The binder covers a patch of the target built mostly from loops, with a short helical stretch at its edge. The patch is mixed in character: acidic side chains and polar groups lie on one part, while small and hydrophobic residues line another. The target is DNA polymerase III PolC-type from Flavonifractor plautii, possibly a single domain of it.

Target sequence: MTTLEVCYEFYLRGFHFDTISIYESEATKFKVTENGLLPPFTAVHGLGETAAIDTVEKRKKKTFISIEEFSMCCNKLSKTHIEQLKKLGAFAGMAETSQITLF

The binder is an antibody Fv, a heavy chain (H:) paired with a light chain (L:).

Starting design, both chains: VH: EVQLVESGGGLVQPGGSLRLSCATSGYDFDLYYTHWVRQAPGKGLEWVASIKVGIEKTNYNQRFKGRFTISLDKSKRTAYLQMNSLRAEDTAVYYCASSLHRYFLYWGQGTLVTVSS VL: DIQMTQSPSSLSASVGDRVTITCRASQSLSDDLNRYLHWYQQKPGKAPKVLISYVASLQSGVPSRFSGSGSGTDFTLTISSLQPEDFATYYCQHSYNGLNTFGQGTKVEIK

This is the structural model for those sequences.
């Protein structure tokens, strides 16, 4: 049973999920919050435990200016994982890059 | 295009009541939080209330002592702020805002509430 | 209850100046997520707009002359080279456990 199938079963039982967050989601475990369950990084299809743990360790040491910086720092995440995180809302309105297009 | 449009502001006497509306479009209403944030003339921002739309879970600024209630009509993609026992210090522009995470990503234009005899 | 205090309350600066605005928490934020600090810009007659989330993360469309930093109790918003369009009031905001607190604001005036 995949992590997504487990999430669907929780939804059917009346549990609600919060949006996966690059700063708040745990590596492998759902976090119980006042607003429901916060999915782990391993809830992303094809994102394994090693990559998830590395991401959590990397974020402990800094905040990321942009999605580009996140992707470069969390280098066990593939381009596909970054695109999945974008679609899931993990970055919200965060800038793609730190470079100014007008300069 | 994301839009939040507040309405229902106006002049009301102290002790009166008023209900504000926030009509939303252009995003998944059920996935986001909806908030009310107010700003008294010449003053700073003050958070009033929030609701996680999908589960209808509310959080309130304790300063309002249960006078204000946030609610929803999901079929209209609309949030409300019921304000009771209004006081002069409640005079402010009331903004509707939405968030996916812990910061207010989208904002409406605000609606003015004036509490005055 | 965490209170956020901004300084200065207002400032005047020239185009091209480096401007720093601080936001101080009334108690130390937890190591886990002292990152729940966000910055907003509000121009006269307009709604606020988020500039920076989670201390340092730049929002889309915001110029890179804006930057944020800090930890513990002290956080800063820096404008590396002030532009005429940066005339505005700036707010920090902290979110914890479903509760939200704004700083009192810092008005930036361009000379």
């Amino acid at each position: 049973m995949t992590t997504l199938e487990v999430c669907y079963e929780f939804y059917l039982r009346g549990f609600h999920f919060d949006t996966i967050s690059i700063y708040e989601s745990e590596a492998t475990k759902f976090k119980v919050t006042e607003n429901g369950l916060l999915p782990p990084f391993t809830a992303v299809h094809g994102l394994g435990e090693t990559a998830a743990i590395d991401t959590v360790e990397k974020r402990k040491k800094k905040t990321f200016i942009s999605i580009e910086e996140f992707s470069m720092c969390c280098n066990k995440l593939s381009k596909t994982h970054i695109e999945q995180l974008k679609k899931l809302g993990a970055f919200a309105g965060m800038a793609e890059t730190s470079q100014i297009t007008l300069f | 295009e994301v839009q939040l449009v507040e309405s229902g502001g106006g002049l009301v006497q102290p002790g009166g009541s008023l209900r504000l509306s926030c009509a939303t479009s252009g995003y998944d209403f059920d996935l986001y939080y909806t908030h009310w944030v107010r700003q008294a003339p010449g003053k700073g921002l003050e958070w009033v209330a929030s609701i996680k739309v999908g589960i209808e879970k509310t959080n309130y600024n304790q300063r309002f002592k249960g006078r204000f209630t946030i609610s929803l009509d999901k079929s209209k993609r609309t949030a409300y702020l019921q304000m009771n026992s209004l006081r002069a210090e409640d005079t402010a522009v009331y903004y509707c805002a939405s968030s996916l995470h812990r910061y207010f990503l989208y904002w409406g234009q605000g609606t003015l509430v004036t509490v005055s005899s | 209850d965490i209170q956020m205090t901004q300084s200065p309350s207002s400032l005047s600066a020239s185009v091209g100046d480096r401007v720093t605005i601080t936001c101080r928490a009334s108690q130390s934020l937890s190591d886990d997520l002292n990152r729940y600090l966000h910055w907003y810009q509000q121009k006269p007659g307009k709604a606020p707009k988020v500039l920076i989330s989670y201390v340092a993360s730049l929002q889309s469309g915001v110029p890179s002359r804006f930057s944020g930093s800090g930890s513990g109790t002290d956080f800063t918003l820096t404008i590396s080279s002030l532009q005429p369009e940066d005339f505005a009031t700036y707010y920090c905001q902290h979110s914890y456990n479903g509760l939200n607190t704004f700083g009192q604001g810092t008005k930036v005036e361009i000379k």

Residues are numbered sequentially along each chain, not by an antibody scheme. In the starting model, the heavy chain reaches target Asp18, Thr19, Glu24, Glu34 and Asn35, and the light chain reaches target Tyr23, Phe64, Ile65 and Gly93. Every structure and effect described here is computed by a prediction model; none has been tested in the laboratory.

Each variant carries one mutation and is compared with the reference, meaning the best design so far.

### Variant 1: H:Y103N

H:Y103N appears strongly detrimental to predicted binding, so the reference stays unchanged. H:Tyr103 lies in CDR-H3, where it makes only marginal contact with target Phe91, Ala92 and Gly93. With asparagine, the model finds no reliable placement for the residue, so its new contacts cannot be read. A likely reason for the loss is that asparagine lacks the large aromatic ring of tyrosine.

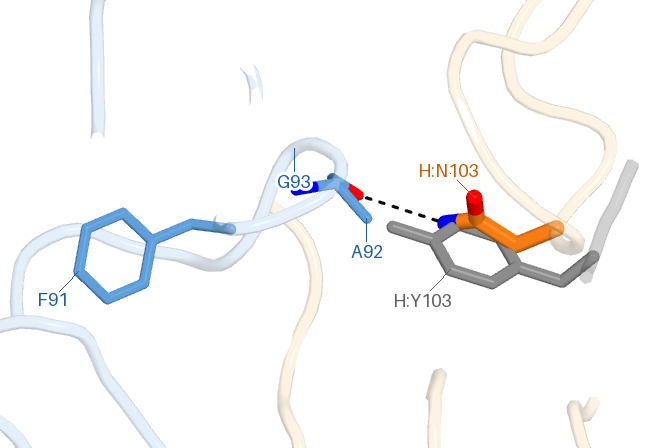
Close-up of H:Y103N near target Phe91, Ala92 and Gly93, with the old side chain gray, the new one orange and the target's residues blue. Each close-up shows one of several predicted models, with close polar atoms joined by dashes; the discussion ignores those that don't recur across predictions.

### Variant 2: L:Y36F

Consider L:Y36F. Relative to the reference, the predicted affinity is neither raised nor lowered, and the mutation is not kept. L:Tyr36, in CDR-L1, rests against target Glu24, and phenylalanine does the same. The two side chains differ only by a hydroxyl group, which seems to contribute little here.

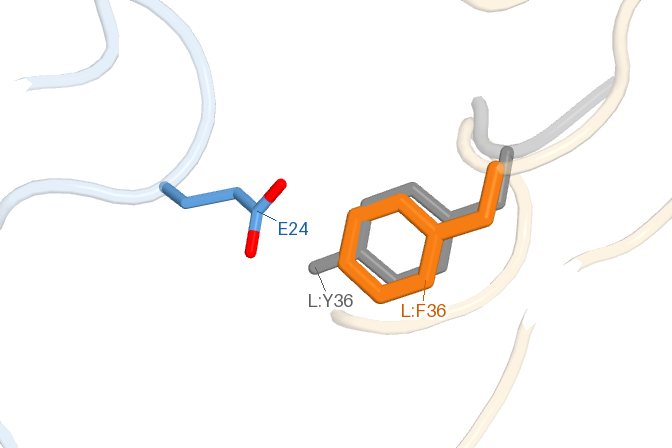
Close-up of L:Y36F beside target Glu24.

### Variant 3: L:S57I

Assuming the binder acquires L:S57I, the complex with the target is predicted to be far less stable; the reference stands. L:Ser57, in CDR-L2, hydrogen-bonds to target Tyr23 and to the backbone of target Phe64, and also touches target Met94. The model cannot place isoleucine with confidence. Isoleucine has a bulkier, nonpolar side chain that cannot form those hydrogen bonds, which probably accounts for much of the loss.

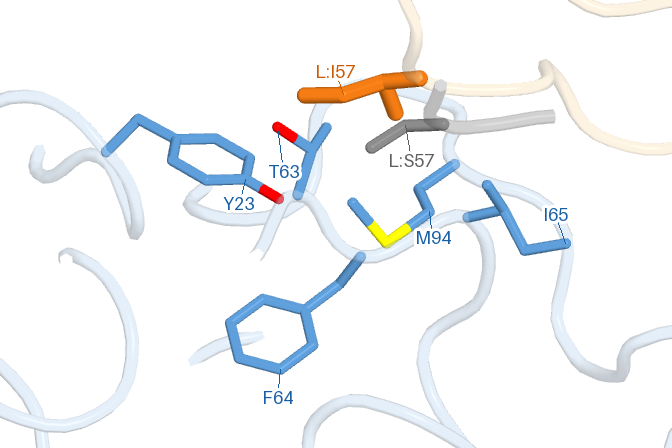
Close-up of L:S57I among target Tyr23, Thr63, Phe64, Ile65 and Met94.

### Variant 4: H:L31I

Applied to the reference, H:L31I is predicted to be binding-neutral, and it is not carried forward. H:Leu31, in CDR-H1, only grazes target Thr19, and isoleucine does no more. Elsewhere, H:Lys57 loses its packing against target Glu34, with no visible penalty. Leucine and isoleucine are similar in size and equally nonpolar, so a neutral result is unsurprising.

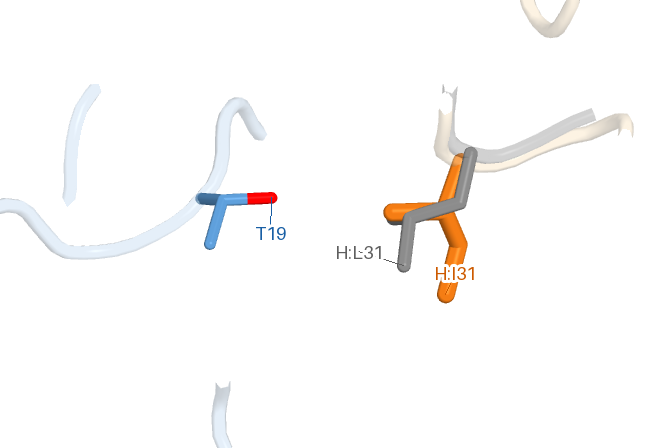
Close-up of H:L31I near target Thr19.

### Variant 5: L:Q59L

Put simply, L:Q59L is predicted to make this binder stick to the target more tightly, and it joins the reference. Residue 59, in CDR-L2, packs against target Gly93 both before and after the change, while H:Tyr33 loses a hydrogen bond to target Asp18. The contacts alone therefore don't explain the gain. One inference is that nonpolar leucine is better suited to this packing than polar glutamine.

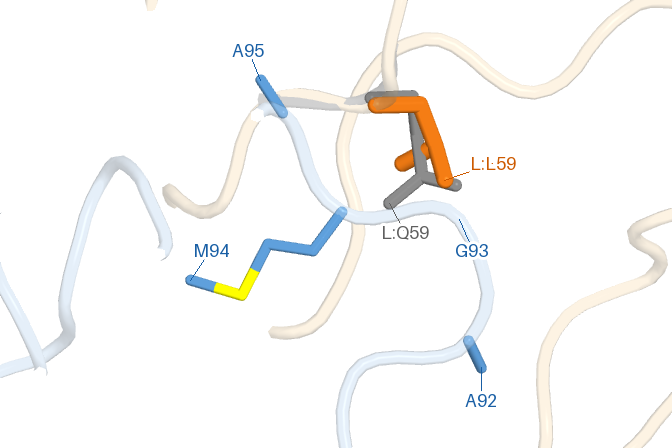
Close-up of L:Q59L near target Ala92, Gly93, Met94 and Ala95.

### Variant 6: L:Y54M

L:Y54M appears strongly detrimental to predicted binding, and the reference is retained. L:Tyr54, in CDR-L2, packs on target Tyr23 and hydrogen-bonds to target Glu24. Methionine keeps the packing but loses the hydrogen bond, having no hydroxyl to offer. L:Tyr36 gains a hydrogen bond to Glu24, yet this does not rescue the variant. Packing by H:Lys52 on target Asn35 and by H:Arg102 on Glu24 also disappears, so the loss may not be purely local.

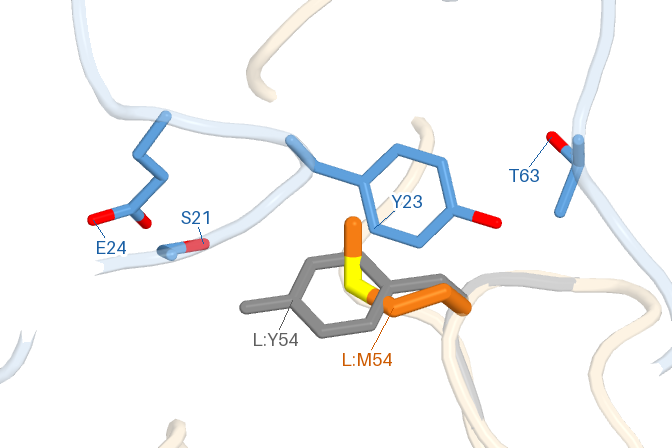
Close-up of L:Y54M near target Ser21, Tyr23, Glu24 and Thr63.

### Variant 7: H:L100V

Consider H:L100V. Relative to the reference, the predicted affinity is greatly lowered, so the mutation is dropped. H:Leu100, in CDR-H3, packs on target Thr19, Gly89 and Ala92; valine keeps only Thr19. The neighboring H:His101 loses its packing on Thr19 and its hydrogen bond to the backbone of Gly89, gaining only a contact with target Ala90. H:Lys52 also loses its packing on target Asn35. Valine's shorter side chain probably fills this site less well.

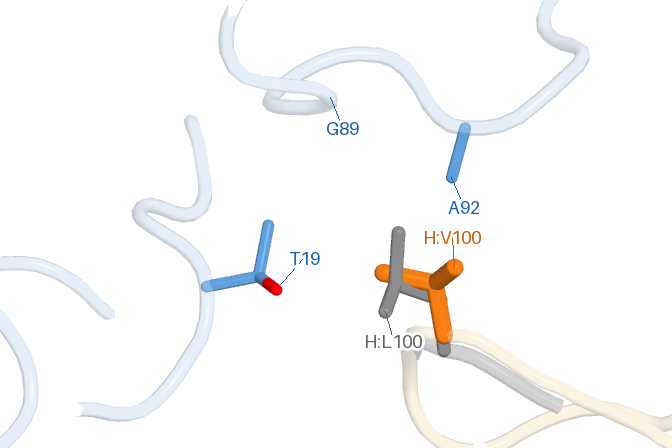
Close-up of H:L100V near target Thr19, Gly89 and Ala92.

### Variant 8: L:L58W

Assuming the binder acquires L:L58W, the complex with the target is predicted to be less stable, and the reference remains. L:Leu58, in CDR-L2, pairs through its backbone with target Ile65 and Ala95. Tryptophan preserves both hydrogen bonds and even adds packing on Ile65 and Ser98, while H:Lys52 loses packing on target Asn35. The contacts don't clearly account for the result; the cost of fitting a much larger side chain is one possibility.

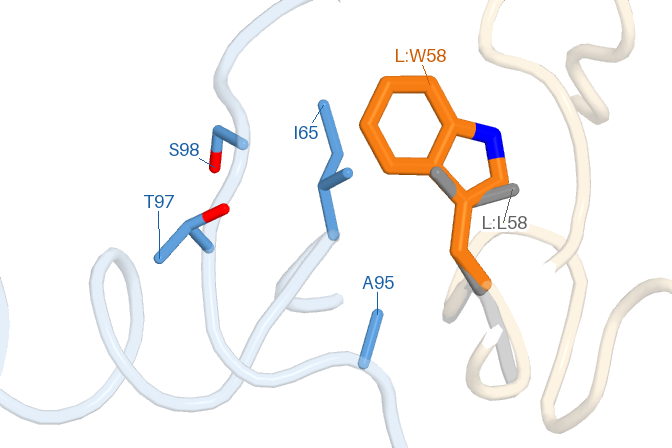
Close-up of L:L58W near target Ile65, Ala95, Thr97 and Ser98.

### Variant 9: H:L100R

Applied to the reference, H:L100R is predicted to be binding-neutral, so it is not adopted. Arginine gives up leucine's packing on target Gly89 and Ala92 but still packs on Thr19. It also hydrogen-bonds to Thr19 and to the backbone of target Leu88. Elsewhere, H:Tyr33 gains a hydrogen bond to target Asp18, and H:His101 packs on target Ala90. The new polar contacts plausibly offset the lost hydrophobic ones.

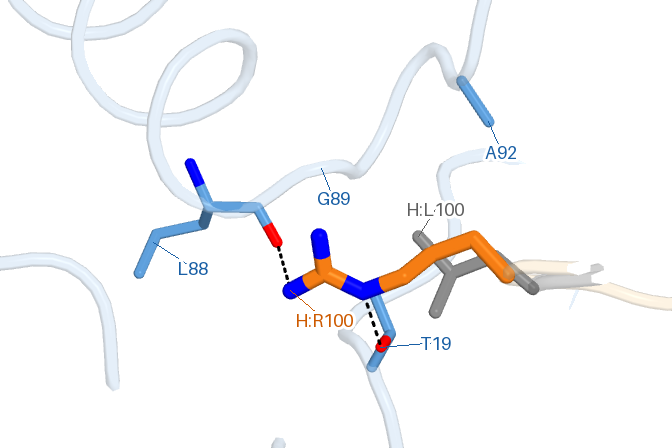
Close-up of H:L100R near target Thr19, Leu88, Gly89 and Ala92.

### Variant 10: L:N34Y

Put simply, L:N34Y is predicted to make this binder stick to the target less tightly, and the reference is kept. Residue 34, in CDR-L1, has no steady contact with the target as either asparagine or tyrosine. Two hydrogen bonds even appear elsewhere, from H:Tyr33 to target Asp18 and from H:Tyr103 to the backbone of target Phe91. The contacts offer no explanation for the loss.

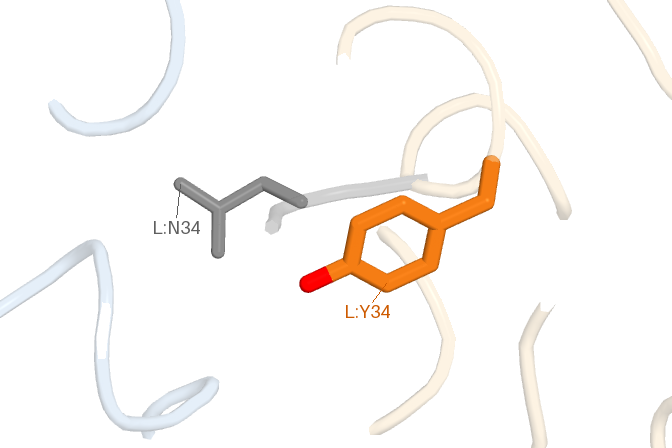
Close-up of L:N34Y, with the old binder laid onto the new pose and no target residue close enough to be drawn.

### Variant 11: H:L100E

H:L100E appears strongly detrimental to predicted binding, and the reference does not change. Leucine's packing on target Thr19, Gly89 and Ala92 is at stake again, and the model gives no dependable position for glutamate. Since arginine is tolerated here, polarity alone is unlikely to be the problem. Glutamate's negative charge may be, given that acidic Asp18 directly precedes Thr19 in the target.

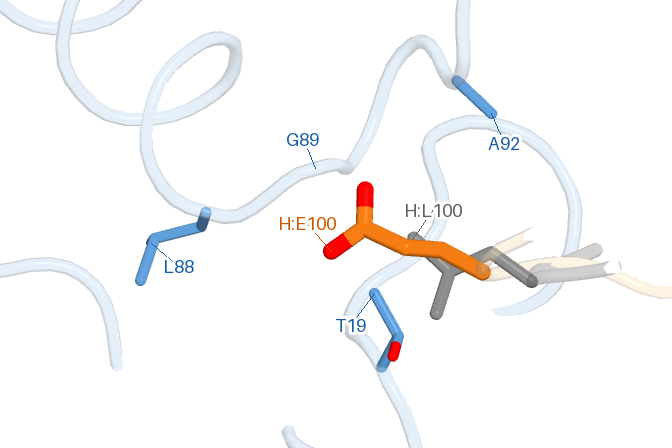
Close-up of H:L100E near target Thr19, Leu88, Gly89 and Ala92.

### Variant 12: H:L31Q

Consider H:L31Q. Relative to the reference, the predicted affinity is raised, and the mutation is carried forward. H:Leu31 has no steady contact with the target in the current reference. Glutamine hydrogen-bonds to target Thr19 and to the backbone of target Phe17, while H:Lys52 loses packing on target Asn35. The polar side chain probably helps by forming bonds that leucine and isoleucine cannot.

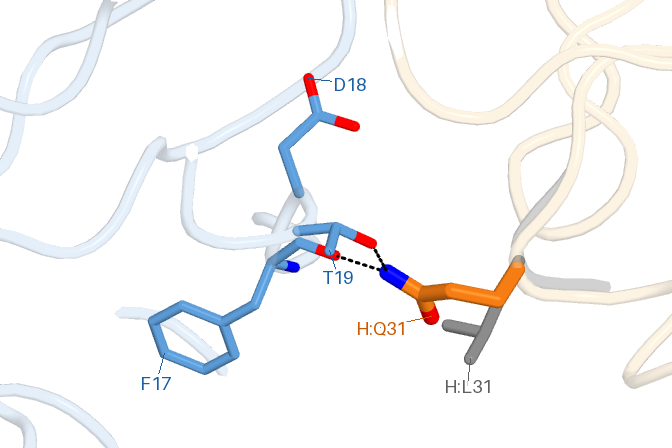
Close-up of H:L31Q near target Phe17, Asp18 and Thr19.

### Variant 13: H:Y103G

Assuming the binder acquires H:Y103G, the complex with the target is predicted to be far less stable, so the reference holds. H:Tyr103 now hydrogen-bonds to the backbone of target Ala92. Glycine has no side chain with which to replace that bond or the aromatic ring, and the model cannot settle its position. As with asparagine, losing the ring is a plausible cause.

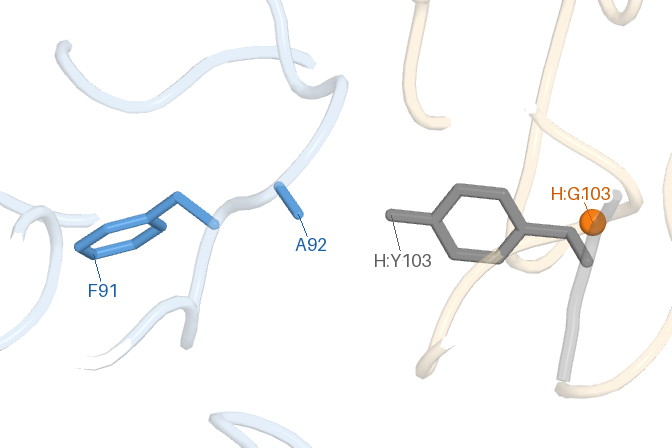
Close-up of H:Y103G near target Phe91 and Ala92.

### Variant 14: H:Y33K

Applied to the reference, H:Y33K is predicted to favor binding, and it becomes part of the reference. H:Tyr33, in CDR-H1, packs on and hydrogen-bonds to target Asn35. Lysine keeps the hydrogen bond, gives up the packing and adds a salt bridge with target Glu34. Elsewhere, L:Ser57 loses its packing on target Met94. The pairing of opposite charges likely explains the gain.

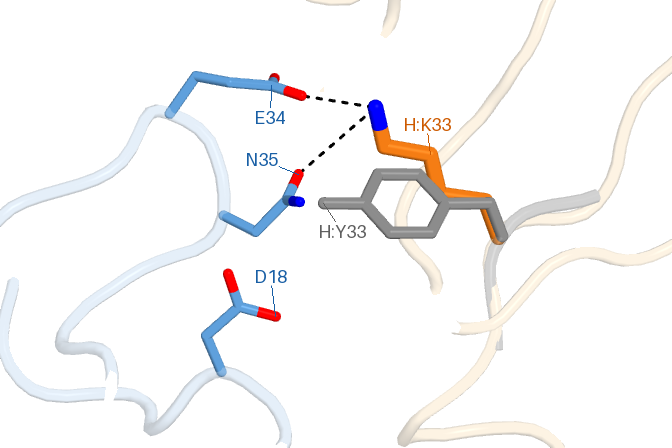
Close-up of H:Y33K near target Asp18, Glu34 and Asn35.

### Variant 15: L:S57R

Put simply, L:S57R is predicted to make this binder stick to the target far less tightly, and the reference is unchanged. Arginine packs on target Met94 but loses serine's hydrogen bonds to target Tyr23 and the backbone of Phe64. H:Gln31 also loses both its hydrogen bonds, and H:Leu100 its packing on target Ala92. A new salt bridge from H:Arg102 to target Glu34 and a hydrogen bond from L:Tyr36 to target Glu24 do not compensate. Like isoleucine, arginine is probably too large for this site.

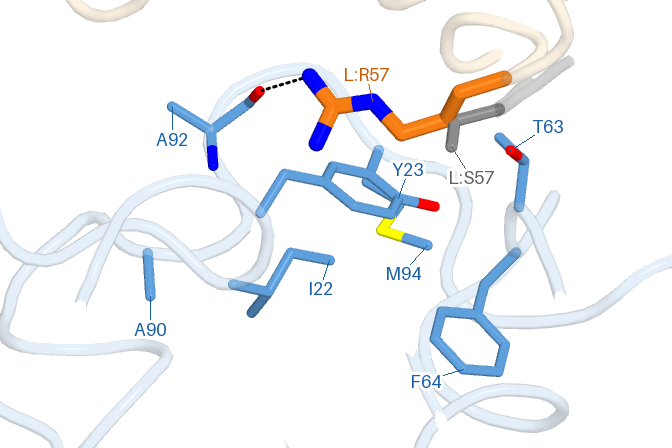
Close-up of L:S57R near target Ile22, Tyr23, Thr63, Phe64, Ala90, Ala92 and Met94.

### Variant 16: H:D30I

H:D30I appears inconsequential for predicted binding, and the reference stays as it is. Residue 30, in CDR-H1, has no steady contact with the target as either aspartate or isoleucine, which fits the neutral outcome.

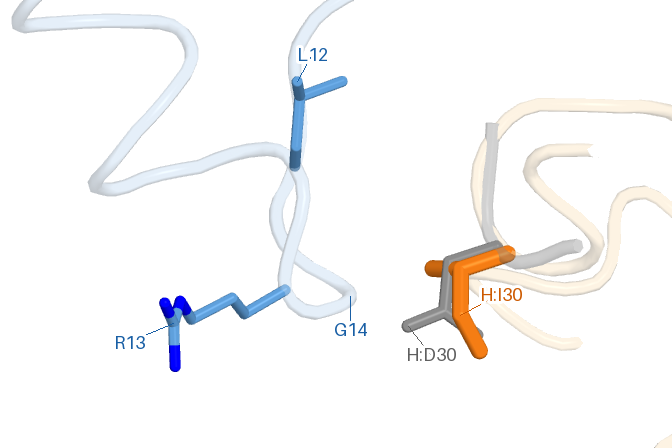
Close-up of H:D30I near target Leu12, Arg13 and Gly14.

### The final design and its lessons

The best design carries L:Q59L, H:L31Q and H:Y33K, and is predicted to bind far better than the starting design.

Final design, both chains: VH: EVQLVESGGGLVQPGGSLRLSCATSGYDFDQYKTHWVRQAPGKGLEWVASIKVGIEKTNYNQRFKGRFTISLDKSKRTAYLQMNSLRAEDTAVYYCASSLHRYFLYWGQGTLVTVSS VL: DIQMTQSPSSLSASVGDRVTITCRASQSLSDDLNRYLHWYQQKPGKAPKVLISYVASLLSGVPSRFSGSGSGTDFTLTISSLQPEDFATYYCQHSYNGLNTFGQGTKVEIK

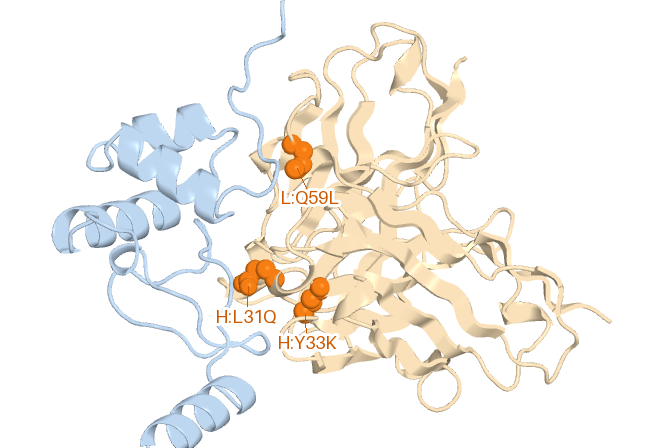
The whole final complex, with the target pale blue, the binder pale orange and the side chains that differ from the start shown as orange spheres.

The predictions favor matching each part of this surface with its own chemistry. Near target Thr19, Glu34 and Asn35, CDR-H1 does best with polar or positively charged side chains: glutamine at H:31 and lysine at H:33. In CDR-H3, H:103 calls for tyrosine, since asparagine and glycine both fare far worse. H:100 accepts leucine or arginine but not the shorter valine or the acidic glutamate. H:Arg102, never varied, forms a salt bridge with target Glu24.

In CDR-L2, the predictions favor tyrosine at L:54, small, polar serine at L:57, leucine rather than tryptophan at L:58, and leucine rather than glutamine at L:59. At L:36, tyrosine and phenylalanine serve equally well. What to avoid is bulk at L:57 and L:58, and the loss of the aromatic side chains at H:103 and L:54. Positions without steady contact still deserve caution: H:30 tolerates change, but L:34 does worse with tyrosine, for reasons the contacts leave open.